# Side-chain changes in a minibinder against bacterial dihydrofolate reductase

The target was bacterial dihydrofolate reductase, the enzyme that reduces dihydrofolate to tetrahydrofolate.

Target sequence: MKIVIIVAVAQNGVIGRTNGEMPWHVKEDFQHFKQTTLGHPIIMGRKTFESLGKPLKGRKNIIVTRNENYKVEYDDVKIFLSLDEAIEYCRSKGEGKIFITGGGEIYRQAISLANEMIISYMKFDADGEVKFPEFSESDWKVISKEAREQFEIVTYERKN

Starting 64-residue binder: QSPEVIALFNDLEWLLYVLQQALFKRRRHRKEYGIGNDSPAISADIRELERAIKATTDRIKALQ

Structure prediction before any mutation:
């Protein structure tokens, strides 16, 4: 099973706010995210899900939270107490590829587990308290770069 | 479905996503400052998004 991080990162490293807000909206990046993740499970933290307000269509929405009493009124949403439990659930269902979609704490845990990262590097700075975790570029091979008007998509594959 | 209709459904999904982000921002603002103290900027963004959503929905209806 391939574990893929997908994230949009501002020039100053910002990915969001602690309250779950996104400090920007770029239509072309949303379209990229949709096309890339469609048909695959997406795993996110509770605050990220709450900022969406409802599950994203065409994808199995999986929420990670420490709150064992957390519930949502959506039939197609799964909730787990840890990232590892969510990943093992997907593996047990025979999923070939899964996406980690945030927030900052989930990315911090996922970066040691992921096989690939698909990073949209925005061409602007943003205001926000949450940053994408630092990673060693010596551990990751760039396998593609795709330029867009407001961002560049860089795909990384883990070395070994 | 036609390419135009597919594009309109994609636009609608984008607009609904951005609207959910704006509504989340309004909820946080109301929690901090009270319901009677809405941000004019957030309120204007929501109205603009609601207008764009209606226009997109109406066009989908007209093409079906």

The site included the target's helical residues K27, F30, K34, S51 and L52 and its loop residues N19, E21, H25 and V26. The binder faced it with helix 1, where every change lay. Each mutant was compared with its parent, the best design at that point. All complexes were modeled, and the outcomes drawn from them are predictions rather than measurements.

## The helix facing target H25, K27, F30 and K34

The E13Y+Y17M mutant was predicted to be a weaker binder than the parent. Binder E13 had formed salt bridges with target K34 and R59, while binder Y17 had rested against target F30 and L52. The mutant could not be placed reliably, and either the lost charge or the lost ring may have mattered.

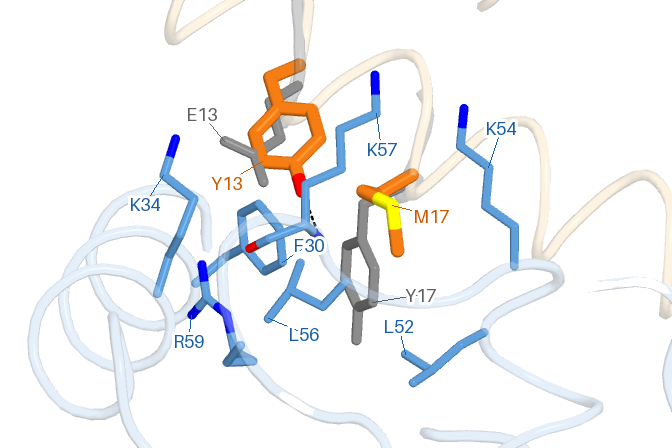
E13Y+Y17M near target F30, K34, L52 and R59, with old side chains in gray, new ones in orange and target residues in blue. Throughout, dashed lines are the polar contacts of just the one model drawn; the text goes by what most predictions agree on, which may be fewer bonds.

For D11L, the predicted effect on binding was unfavorable. Binder D11 had formed a salt bridge with target K27, which leucine cannot do. That loss was a plausible cause, although the mutant's position remained uncertain.

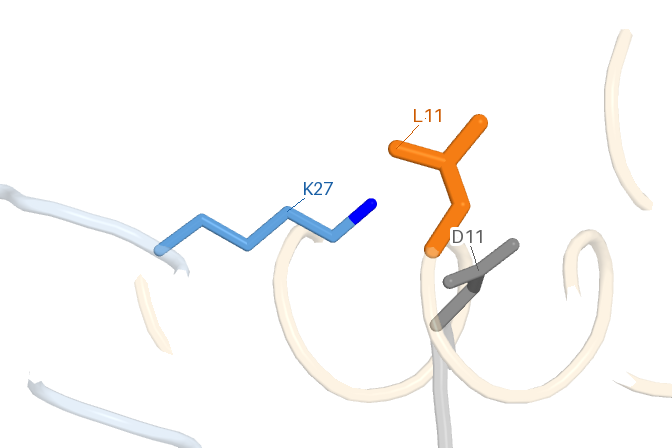
D11L beside target K27.

In the E13H+K25R mutant, the binder's modeled hold on the target was far weaker. Mostly neutral histidine replaced the acid paired with target K34 and R59, while arginine replaced a lysine lying against target E21. No dependable complex emerged to show the new contacts.

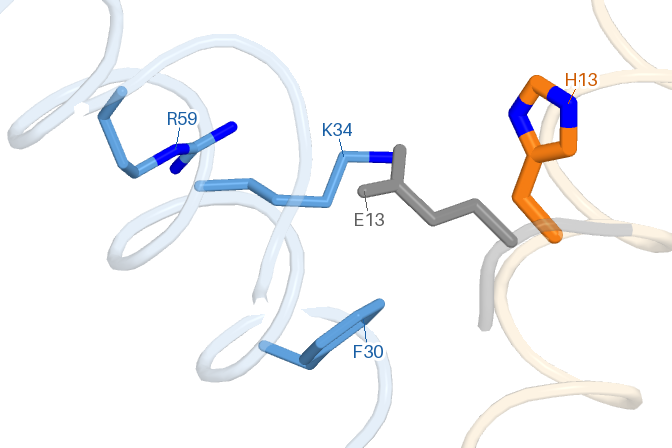
E13H with target F30, K34 and R59.

The E13D+Q21A mutant was predicted to bind more strongly than the parent, and both changes were carried forward. The shorter binder D13 kept the contact with target F30 and the salt bridge to K34, but not the bridge to R59. Binder A21 still met target H25 but gave up glutamine's hydrogen bond to the target S51 backbone. These contacts did not explain the gain.

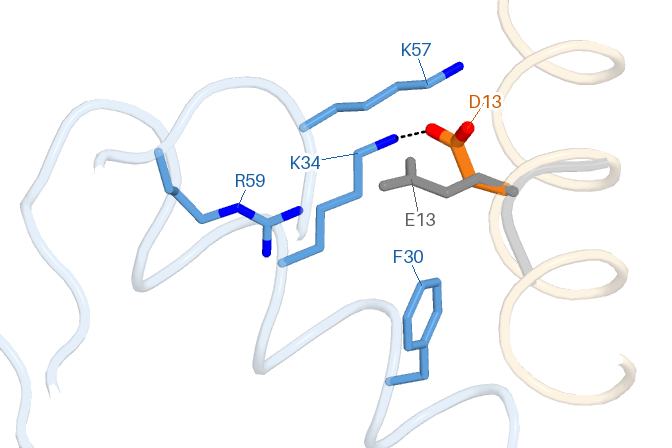
E13D among target F30, K34, K57 and R59.

The computed effect of D13E+R27E on binding was unfavorable. The restored binder E13 touched target F30 and paired with K34. Binder R27 had grazed target E50, whereas E27 found no stable partner. Repulsion from target E50 or a poorer fit of the longer acid at position 13 could have contributed.

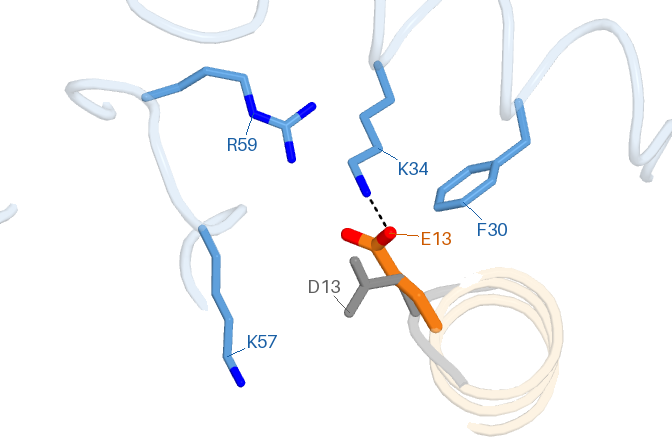
D13E with target F30, K34, K57 and R59.

With D13P, the binder's predicted hold was much weaker. Proline removed the charge that had paired with target K34, and its ring leaves no backbone amide hydrogen to support a helix. Both probably mattered, though no reliable arrangement was obtained.

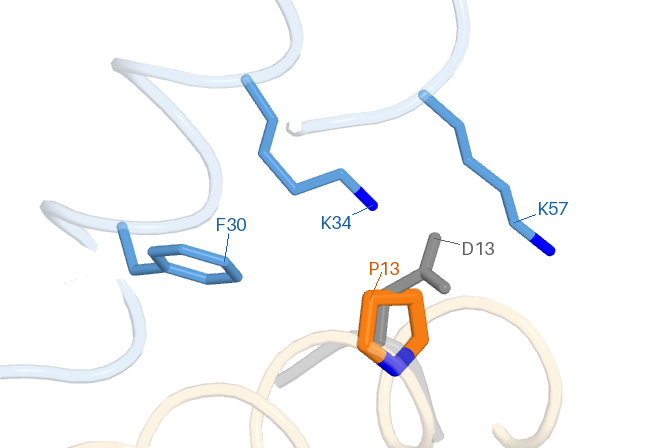
D13P near target F30, K34 and K57.

The D13F+K25I mutant was expected to be a far weaker binder than the parent. Hydrophobic groups replaced the acid paired with target K34 and the lysine beside target E21. Its placement was unresolved, but lost charge complementarity at either position was a reasonable explanation.

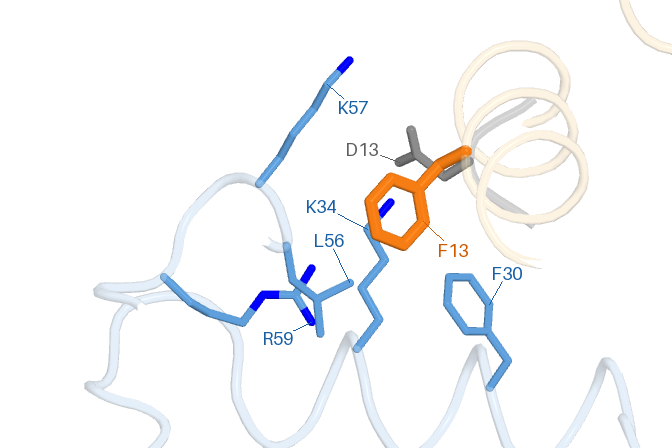
D13F, laid onto the parent's pose, near target F30, K34, L56, K57 and R59.

For D11V, the modeled effect on binding was strongly unfavorable. Binder V11 only brushed target K27, without the salt bridge, and binder D13 left target F30. New contacts from binder Y17 to target H25 and binder R28 to target E21 evidently did not compensate. Valine's low helix propensity may have added to the cost.

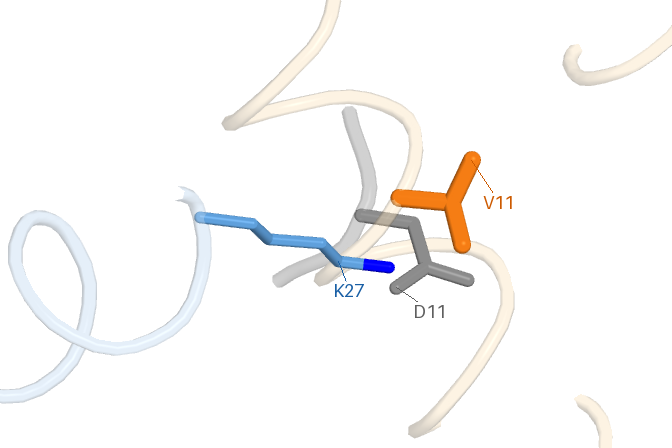
D11V beside target K27.

In the D11Y+Q20A mutant, the computed hold on the target was weaker. Binder Y11 made only a glancing contact with target K27. Binder Q20 had leaned on target L52, whereas A20 skimmed S51, L52 and G53. Nearby packing shifted, with binder D13 again leaving target F30. The result fitted a preference for an acid at position 11, although Q20A may have contributed.

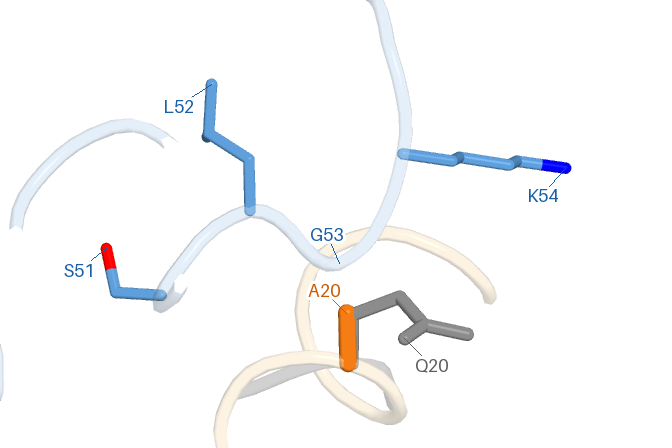
Q20A opposite target S51, L52, G53 and K54.

The D13Q+R28Y mutant was predicted to bind far more weakly than the parent. Binder Q13 traded the salt bridge to target K34 for a hydrogen bond and lost contact with F30. Binder Y28 lay against target N19, as arginine had. The lost negative charge was a likely factor, but it was not isolated here.

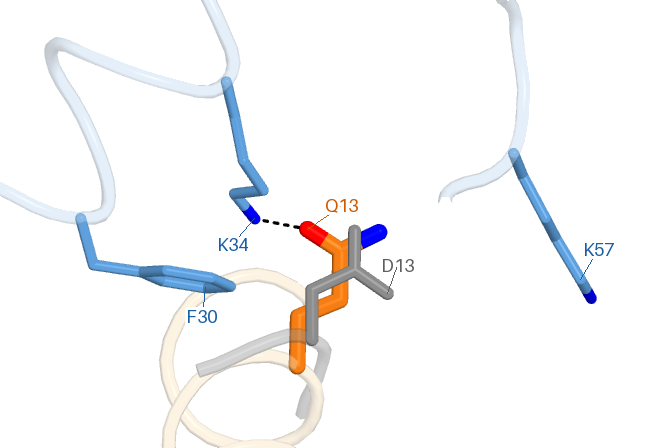
D13Q with target F30, K34 and K57.

The predicted effect of Y17L on binding was strongly unfavorable. Binder Y17 had spanned target F30 and L52, whereas leucine reached only F30. This surface appeared to suit a broad aromatic ring better than a shorter aliphatic group.

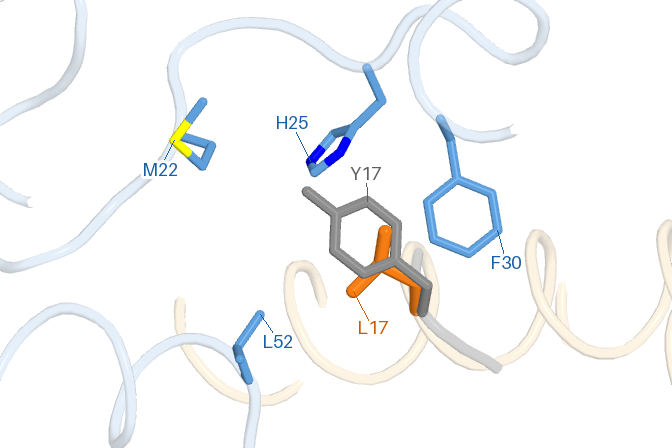
Y17L among target M22, H25, F30 and L52.

## The flanks at target N19–H25 and E50–K57

In the R28E mutant, the binder's modeled hold was stronger, and this design became the parent. Both side chains rested on target N19, so direct contacts did not account for the difference. One possibility was that a more negative binder better suited a site bearing several lysines.

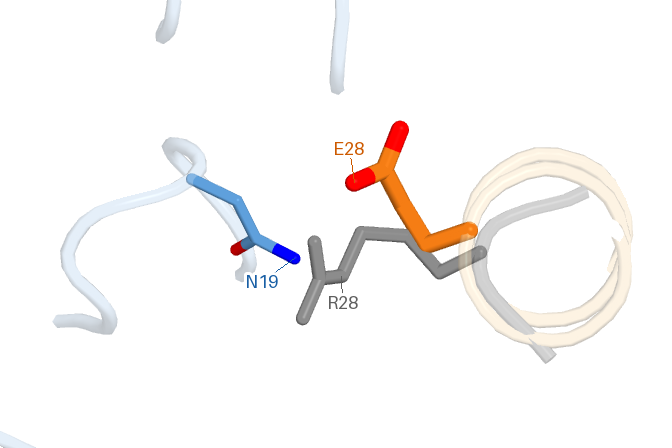
R28E beside target N19.

The L16E+V18L mutant was predicted to be a stronger binder than the parent, and both changes were kept. Binder L16 had lacked a steady partner, whereas E16 formed a salt bridge with target K57. Binder L18 settled against target H25, which the smaller valine had only grazed. Binder Y17 left target L52 to pack against and hydrogen-bond with H25, and binder R27 gained a hydrogen bond to the target E50 backbone. Charge pairing and fuller packing may both have helped.

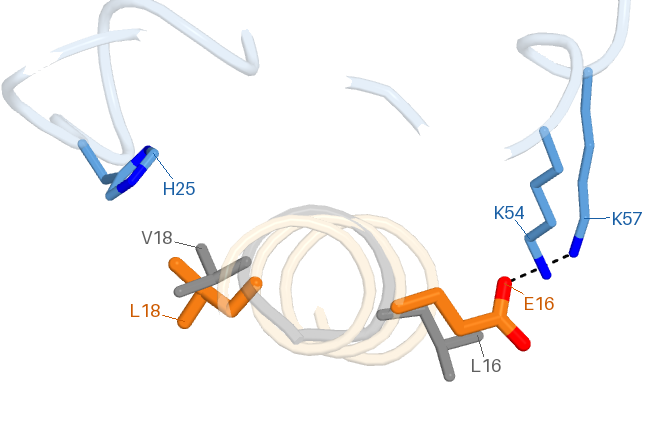
L16E+V18L with target H25, K54 and K57.

For R27Q, the computed effect on binding was about neutral, and the parent was retained. Glutamine lost the hydrogen bond to the target E50 backbone, while binder E28 gained packing against target N19. The bond was apparently either minor or offset.

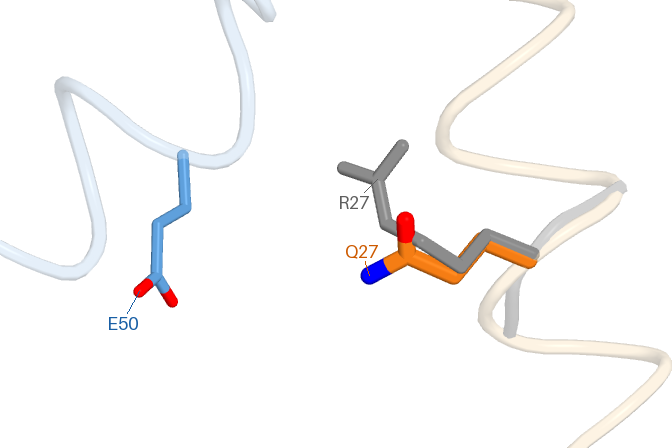
R27Q near target E50.

With Q20W+K25E, the predicted hold on the target was far weaker. Binder Q20 had lain against target K54, and binder K25 against target E21. Tryptophan may have crowded the loop, and glutamate may have repelled target E21, but the model was too uncertain to show either.

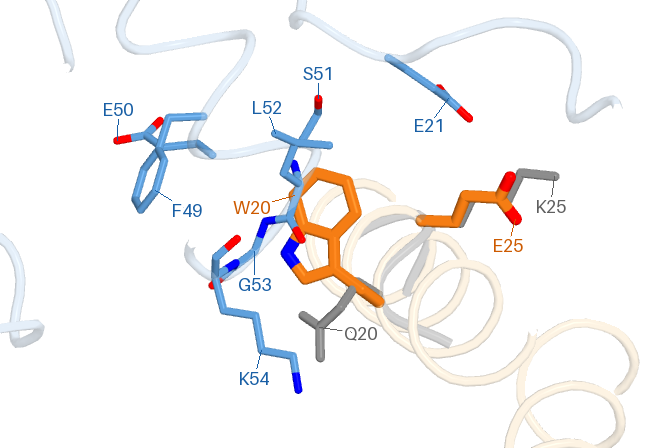
Q20W+K25E, laid onto the parent's pose, near target E21 and F49 through K54.

The D13E+F24Q mutant was expected to bind much more weakly than the parent. Binder F24 had covered target N19, E21, E50 and S51. Glutamine hydrogen-bonded to target S51 and the N19 backbone but no longer reached E50, while binder E13 kept the bridge to target K34 without touching F30. Binder E16, Q20 and K25 also lost their partners, suggesting a wider loosening that the new hydrogen bonds could not offset.

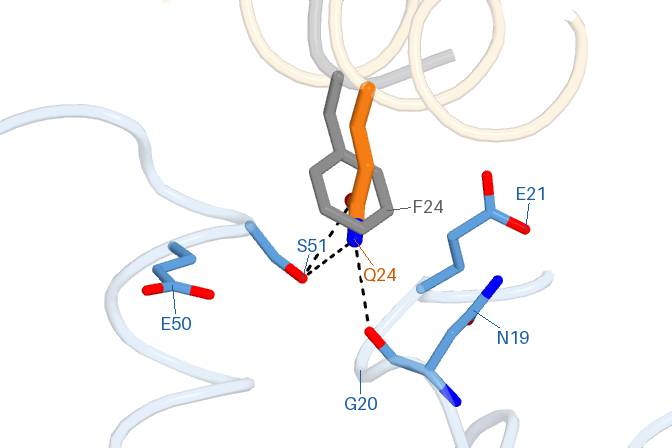
F24Q among target N19, G20, E21, E50 and S51.

The modeled effect of F24R+E28A on binding was strongly unfavorable. Binder R24 formed a salt bridge with target E21 but lost the ring's contacts with N19 and E50. Binder A28 lacked glutamate's hydrogen bond to target N19. Elsewhere, binder E16 switched from target K57 to K54, and binder D13 left target F30. A flat, nonpolar ring seemed preferable at position 24, although F24 was never changed alone.

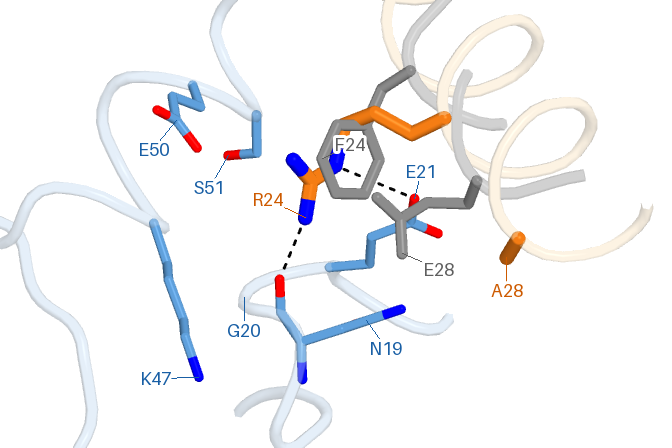
F24R+E28A near target N19, E21, E50 and S51.

## The interface as a whole

The best design carried E13D+L16E+V18L+Q21A+R28E. Its complex was modeled with confidence, and it was predicted to bind far better than the starting design.

Final sequence: QSPEVIALFNDLDWLEYLLQAALFKRREHRKEYGIGNDSPAISADIRELERAIKATTDRIKALQ

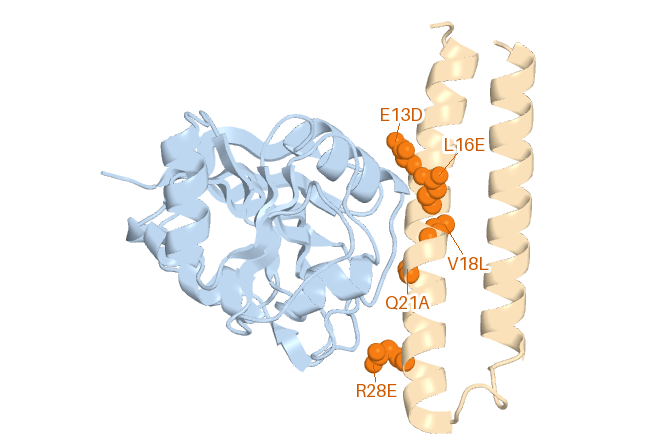
The final complex, with the target in pale blue, the binder in pale orange and side chains that differ from the start as orange spheres.

The predictions favored a helix presenting acids to the target's lysines: binder D11 to target K27, D13 to K34 and E16 to K57. They also favored glutamate over arginine at binder position 28, beside target N19. Aromatic residues supplied much of the packing, with binder Y17 on target H25 and F30, and binder F24 between the target's N19 loop and S51. Binder W14, spanning target H25, V26, K27 and F30, and binder N10, hydrogen-bonded to target K34, were never varied. The favored binder also had leucine at 18 and alanine at 21, each introduced alongside another change, while position 27 tolerated glutamine.

The predictions disfavored removing the acid at binder position 11 or 13, placing proline at 13, and replacing Y17 with an aliphatic residue. On the less direct evidence of paired changes, they also argued against polar replacements for F24, a bulky residue at 20, and replacing the binder's K25 opposite target E21.